Interviewer: The target is a ubiquitin-like domain-containing protein from sordariomyceta, possibly just one domain of it: MLIKVRTLTGKEIELDVEADNKIERVKEKVEEKEGIPPVQQRLIYGGKQMADDKLVQDYDLEPGATLHLVLALRGGI

The starting design is an 86-residue minibinder: PPGASFEEIERVGDEIVDEIVKNLPPVLSESEIYQLALRALRILRRKFPANRKFFEGGGSAREAEEYVELNERLKRRAEAALKAKQ

Computed backbone of the complex, before any changes:
Amino acid sequence: MLIKVRTLTGKEIELDVEADNKIERVKEKVEEKEGIPPVQQRLIYGGKQMADDKLVQDYDLEPGATLHLVLALRGGI
Amino acid sequence: PPGASFEEIERVGDEIVDEIVKNLPPVLSESEIYQLALRALRILRRKFPANRKFFEGGGSAREAEEYVELNERLKRRAEAALKAKQ
């Protein structure tokens, strides 16, 4: 299934993902294309932050869905 | 007590980016722009402790959309400030 990720710089990258992929795996695919470590990534879809341990199918993504990539902050850093 | 408004966070964010850019070269790679934005977000979180959930992803759907807008604003502000240097 093809989805789009809109990056901070306004670029849209296209990812091929499977319904049984974890969101963590999706972030790894983003890292392969953009060089951003998954721990610095936050993916937003429909106003919801996507959780690493959930599956693509848990979010009911349709082909051509656009996710927003933003920067994740972890406590104290 | 309620936190700062989104508008106030955005205004302070612009000031932080301007200050950071003063000490940077006039051209940054995409990776360096991401690190600049991350640094600005960390400073904003420290400055607005009552808004901690907004910065850490525990807020409402509206707040998640505002966080997207803030990230994009900080990137645009960095680009504008860098262009002004050269």

How does it sit on the target?

Designer: Every structure and binding outcome here comes from computation, with nothing measured. The binder's fourth helix lays Ala64, Tyr67, Val68 and Asn71 across a hydrophobic patch formed by target Leu8, Ile44 and Val70. Its second helix uses Tyr34, Leu38 and Leu41 to cover target Leu8, Ile36, Leu71 and Leu73. From the third helix, Phe55 rests on target Leu73.

Interviewer: What happens with the substitution A37V?

Designer: Binder Ala37, in the second helix, only grazes target Leu8 and Leu71. Valine ranks better, and this design becomes the current lead. Val37 sits against target Leu71, so its extra methyl groups probably fill a little spare hydrophobic space. Elsewhere, binder Leu38 now meets target Gln40, and binder Glu72 meets target Leu8.

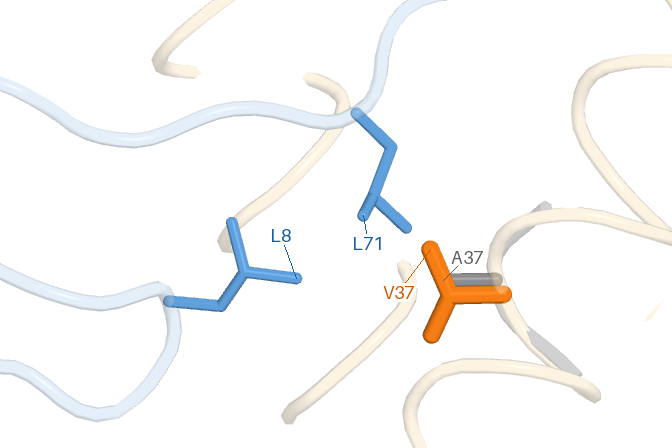
A37V is shown with the old side chain in gray, the new one in orange, and target Leu8 and Leu71 in blue. Here and below, any dashes link polar atoms that lie close in one sampled model; the text counts only contacts that most of the models share.

Interviewer: What about Y67F?

Designer: Binder Tyr67 lies against target Arg42 and Val70 and hydrogen-bonds to the backbone of target Leu71. Phenylalanine is predicted to diminish binding greatly. No reliable pose emerges, so there are no new contacts to read. Since only the hydroxyl is removed, its hydrogen bond is probably an important anchor.

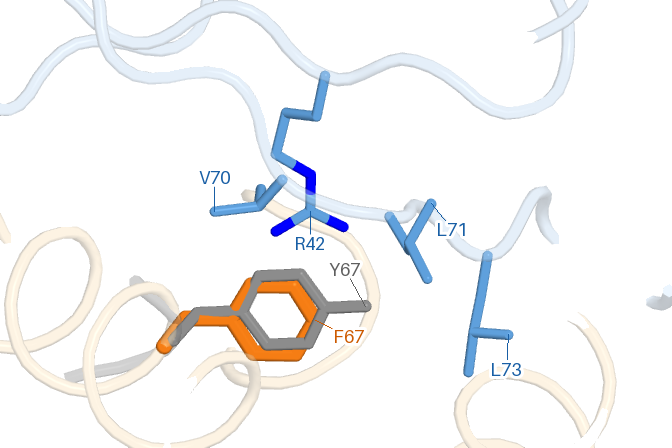
Y67F is shown beside target Arg42, Val70, Leu71 and Leu73.

Interviewer: How do G57R and A64K fare together?

Designer: Binder Gly57, in a loop, is at the fringe of target Arg42 and Gln49, while Ala64 rests on target Ile44 and Gly47. The pair ranks far lower, and the binder cannot be placed with confidence. Two long, positive side chains may crowd the interface or repel target Arg42 and Lys48, but their effects cannot be separated.

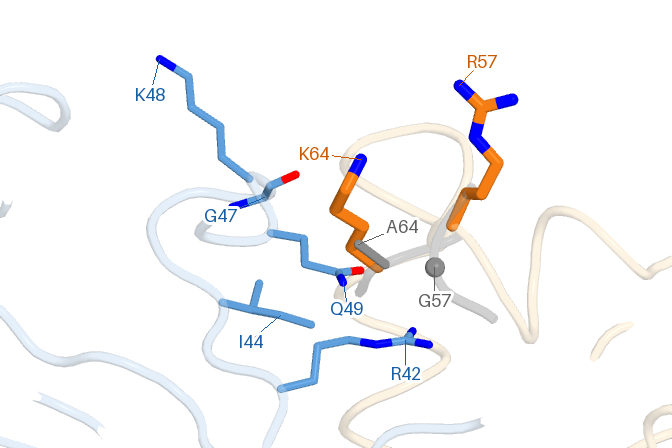
G57R and A64K are shown with target Arg42, Ile44, Gly47, Lys48 and Gln49.

Interviewer: And F55M with G57E?

Designer: Binder Phe55 covers target Leu73 and hydrogen-bonds through its backbone to target Arg42, which Gly57 only brushes. The calculation disfavors this pair. Met55 keeps both contacts, and Glu57 hardly engages the target, forming no salt bridge with Arg42. Binder Leu41 loses target Leu71, and binder Glu72 loses target Leu8, although Glu30 gains contact with target Thr9. Either substitution might be shifting how the binder sits.

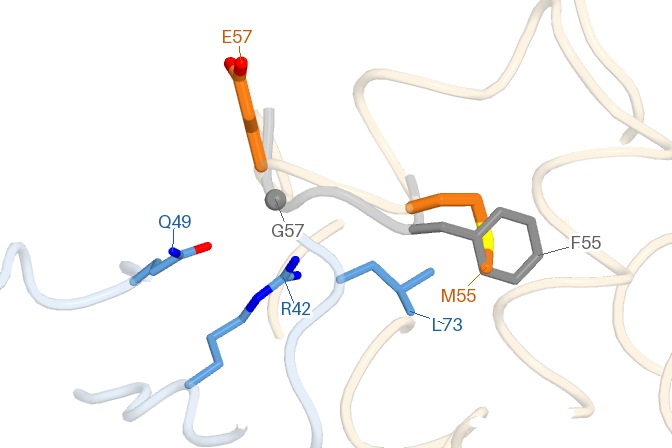
F55M and G57E appear with target Arg42, Gln49 and Leu73.

Interviewer: What does K75Y do?

Designer: Binder Lys75, in the fourth helix, leans on the target loop carrying Leu8 and Thr9. Tyrosine is predicted to boost binding greatly, and it joins Val37 in the current lead. Tyr75 touches the same residues, while binder Glu30 gains contact with target Thr9 and a salt bridge to target Lys11. An uncharged residue may suit this loop better than lysine, whose charge is costly to shield from water.

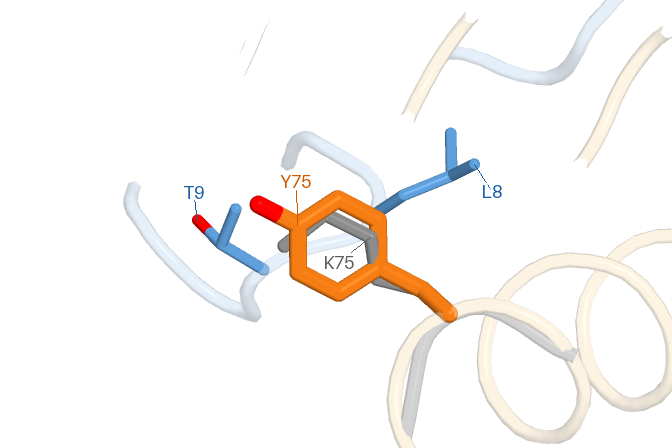
K75Y is shown next to target Leu8 and Thr9.

Interviewer: How about A61E?

Designer: Binder Ala61, early in the fourth helix, touches target Gly47. The ranking is essentially unchanged, so alanine stays. Glu61 makes the same contact, and its charge probably remains out in water.

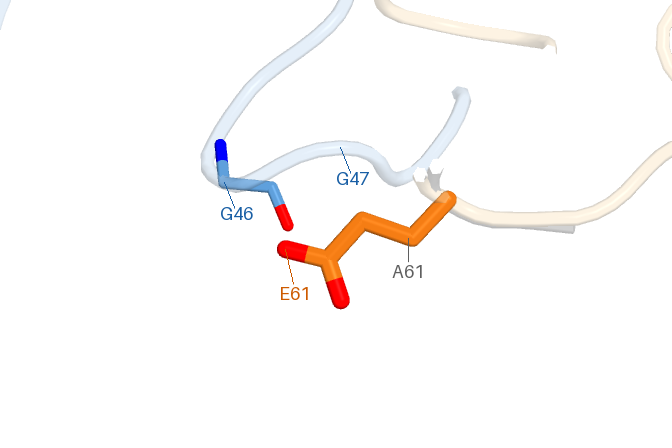
A61E is shown with target Gly46 and Gly47.

Interviewer: And A64V?

Designer: Binder Ala64 sits against target Ile44 and Gly47. Valine ranks about the same and is not kept. It holds both contacts while binder Ala61 loses target Gly47, suggesting that a little more bulk fits here without adding anything overall.

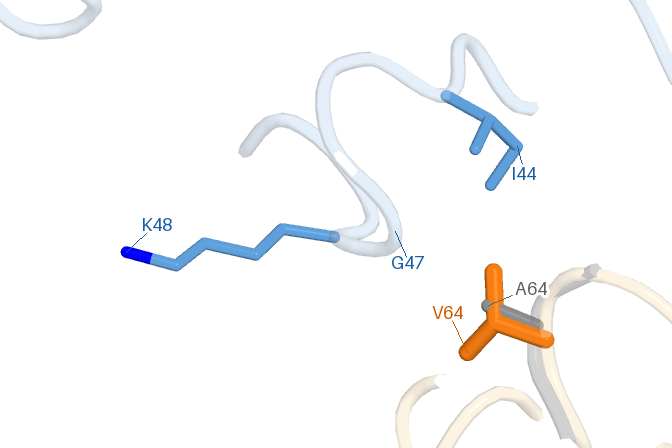
A64V appears beside target Ile44, Gly47 and Lys48.

Interviewer: What comes of Y75S?

Designer: Binder Tyr75 covers target Leu8 and Thr9. The calculation has no clear preference, so the current lead retains tyrosine. Ser75 touches target Leu8 and hydrogen-bonds to its backbone, while binder Glu30 and Tyr34 add contacts with target Thr9. These may make up for the ring, or the earlier gain may owe more to removing lysine than to adding an aromatic group.

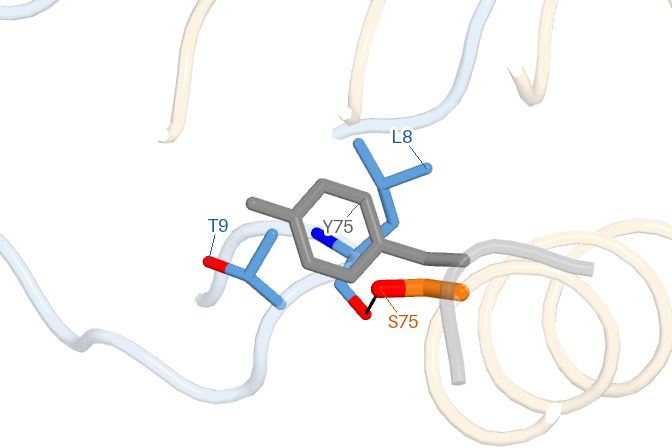
Y75S is shown with target Leu8 and Thr9.

Interviewer: How does the trial of A64N with E72I turn out?

Designer: Binder Ala64 contacts target Ile44 and Gly47, and Glu72, two turns along the helix, contacts target Leu8. The pair ranks higher, and both substitutions enter the current lead. Asn64 keeps alanine's contacts and adds a hydrogen bond to the backbone of target Gly47. Ile72 gives target Leu8 a hydrophobic neighbor in place of a charged one. Either could explain the gain, and neither is tested alone.

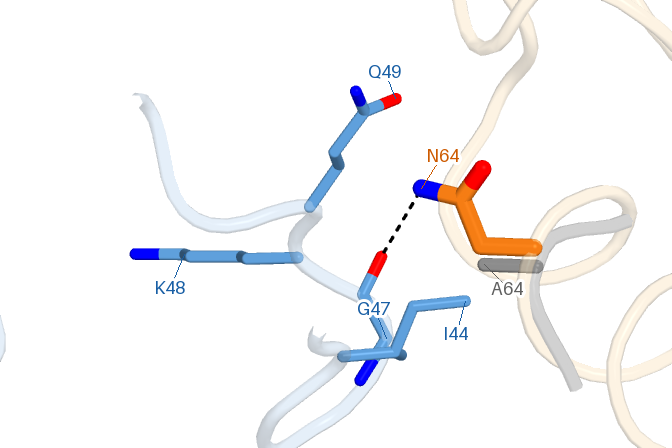
A64N is shown among target Ile44, Gly47, Lys48 and Gln49.

Interviewer: What about F55Y?

Designer: The ring of binder Phe55 lies on target Leu73, with its backbone bonded to target Arg42. Tyrosine ranks worse. Both interactions persist, so the contacts do not explain the drop.

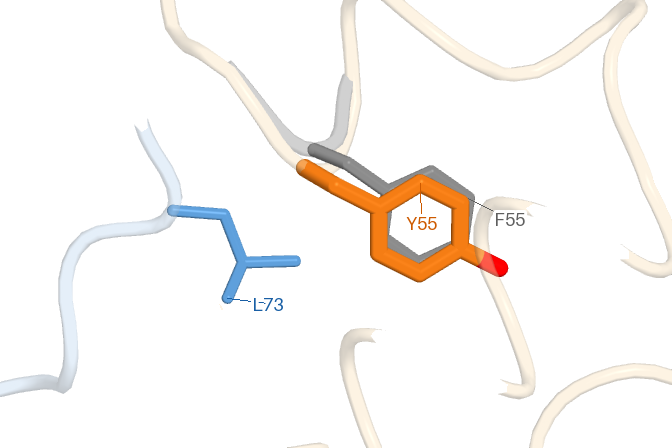
F55Y is shown beside target Leu73.

Interviewer: And L38N together with V68F?

Designer: Binder Leu38 meets target Gln40 and Leu71, while Val68 nestles among Ile44, His68 and Val70 on the target's sheet. This combination is strongly disfavored by the calculation. Asn38 scarcely reaches the target, and Phe68 trades target Ile44 for Arg6. Binder Tyr67 also loses target Arg42, and Glu30 loses its salt bridge. Lost hydrophobic cover at position 38 and excess bulk at 68 could both contribute.

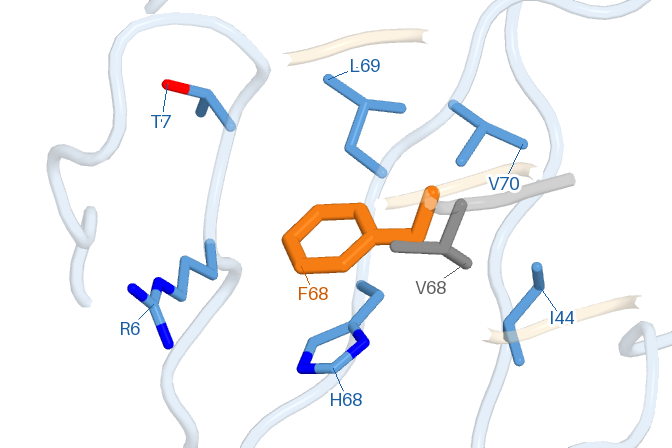
V68F is shown with target residues including Arg6, Ile44, His68 and Val70.

Interviewer: What does E56H do?

Designer: Binder Glu56, in the third helix, hydrogen-bonds to target Arg42 through its backbone. Predicted binding hardly changes, and glutamate stays. His56 gives up that bond but touches target Leu73, and binder Glu65 meets target Gly47, so the changes may roughly cancel.

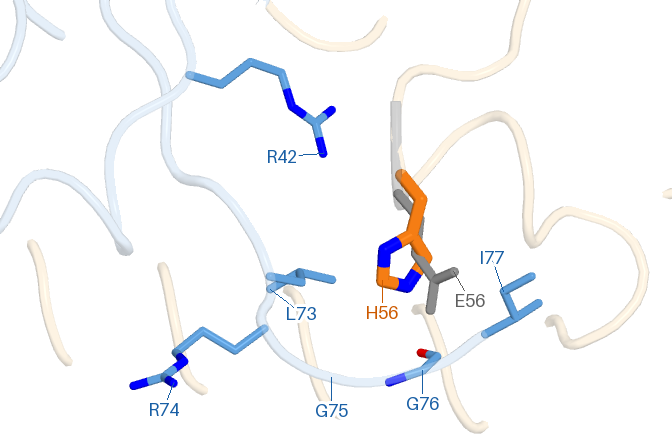
E56H appears with target Arg42 and the tail from Leu73 to Ile77.

Interviewer: How do L41F and Y75A fare?

Designer: Binder Leu41 lies against target Leu71 and Leu73, and Tyr75 against target Leu8 and Thr9. The design ranks far below the current lead. Phe41 keeps both partners, but Ala75 loses Thr9, and binder Glu30 loses its salt bridge to target Lys11. Since serine is tolerated at 75, small size alone is an unlikely cause. Alanine's lack of a hydroxyl may matter, or Phe41 may be too bulky.

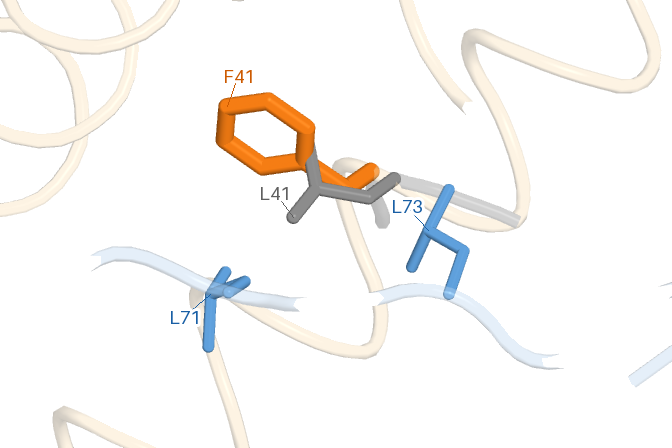
L41F is shown with target Leu71 and Leu73.

Interviewer: What about S60Y with N64D?

Designer: Binder Ser60, in a loop, just skims target Gly47. Asn64 bonds to that glycine's backbone and touches target Ile44. The pair is predicted to diminish binding. Tyr60 finds no lasting partner, and Asp64 leaves Ile44 and Gly47 for a hydrogen bond to the backbone of target Gln49. Aspartate is charged and lacks asparagine's hydrogen-bond donor, which could explain the loss, though a cost from Tyr60 remains possible.

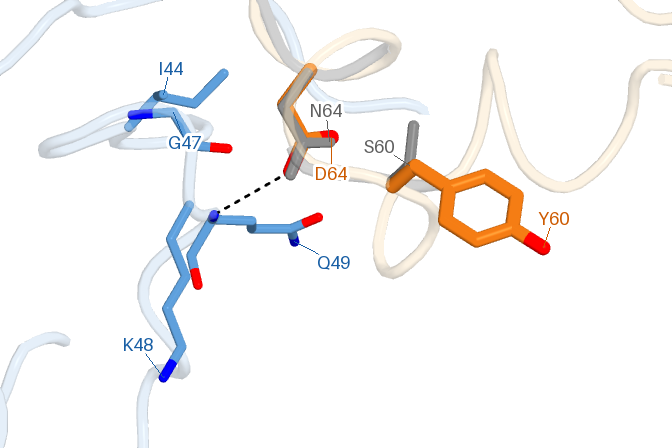
S60Y and N64D appear with target Ile44, Gly47, Lys48 and Gln49.

Interviewer: And Y67F combined with V68Y?

Designer: Binder Tyr67 touches target Arg42 and Val70 and bonds to the Leu71 backbone, while Val68 touches target Ile44, His68 and Val70. Together the substitutions rank far worse. Phe67 keeps the ring contacts without the hydrogen bond, and Tyr68 loses Ile44. A new bond from binder Tyr34 to target Glu34 evidently does not compensate. Y67F is already strongly disfavored alone, so the share due to Tyr68 is unclear.

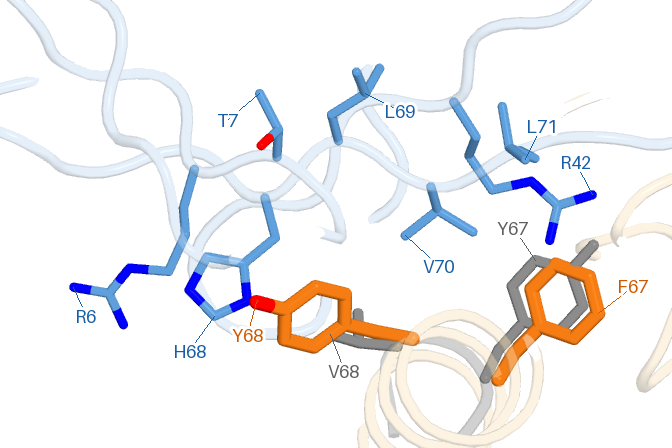
Y67F and V68Y are shown with target residues including Arg42, His68, Val70 and Leu71.

Interviewer: What happens with E56H and Y67I?

Designer: Binder Glu56 and Tyr67 both engage target Arg42, and the tyrosine also holds target Val70 and the Leu71 backbone. The calculation heavily disfavors the pair. His56 keeps the backbone bond and touches target Gly75, but Ile67 makes only glancing contact with target Ile44 and Val70. Because E56H alone is neutral, losing tyrosine's ring and hydroxyl is the likely cause.

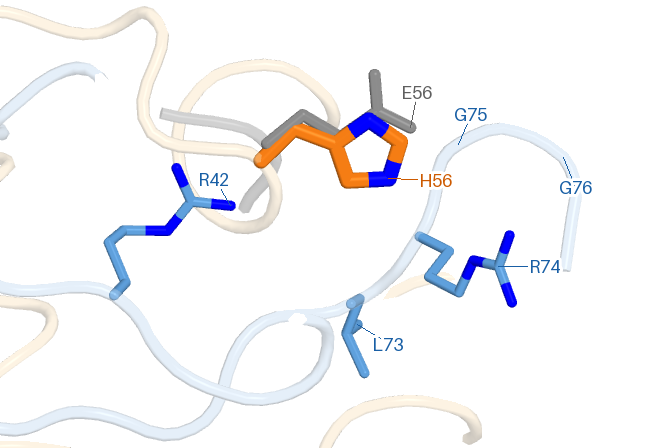
E56H is shown with target Arg42 and the tail from Leu73 to Gly76.

Interviewer: Which design ranks highest overall?

Designer: The one carrying A37V, A64N, E72I and K75Y. It ranks far better than the start, and its interface is predicted with confidence. Its sequence is: PPGASFEEIERVGDEIVDEIVKNLPPVLSESEIYQLVLRALRILRRKFPANRKFFEGGGSARENEEYVELNIRLYRRAEAALKAKQ

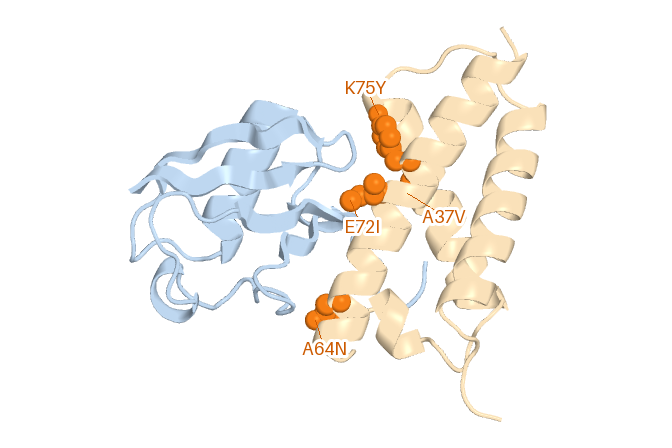
The whole final complex is shown with the target in pale blue, the binder in pale orange, and side chains that differ from the start as orange spheres.

Interviewer: What does this target want from a binder?

Designer: The predictions favor close hydrophobic cover of target Leu8, Ile44, Val70, Leu71 and Leu73, secured by hydrogen bonds to the target's backbone. On the binder, the clearest preference is tyrosine at 67, whose hydroxyl reaches target Leu71. Valine is favored over alanine at 37, phenylalanine over tyrosine at 55, and tyrosine over lysine at 75, where serine does about as well. Asparagine at 64 and isoleucine at 72 are favored as a pair, while positions 56 and 61 tolerate the substitutions tried.

The predictions also support keeping medium-sized aliphatic side chains at binder positions 38, 41 and 68, though that evidence comes only from paired substitutions. With the same caution, they argue against aromatic bulk at 41 and 68, a polar residue at 38, and charge at 57 or 64.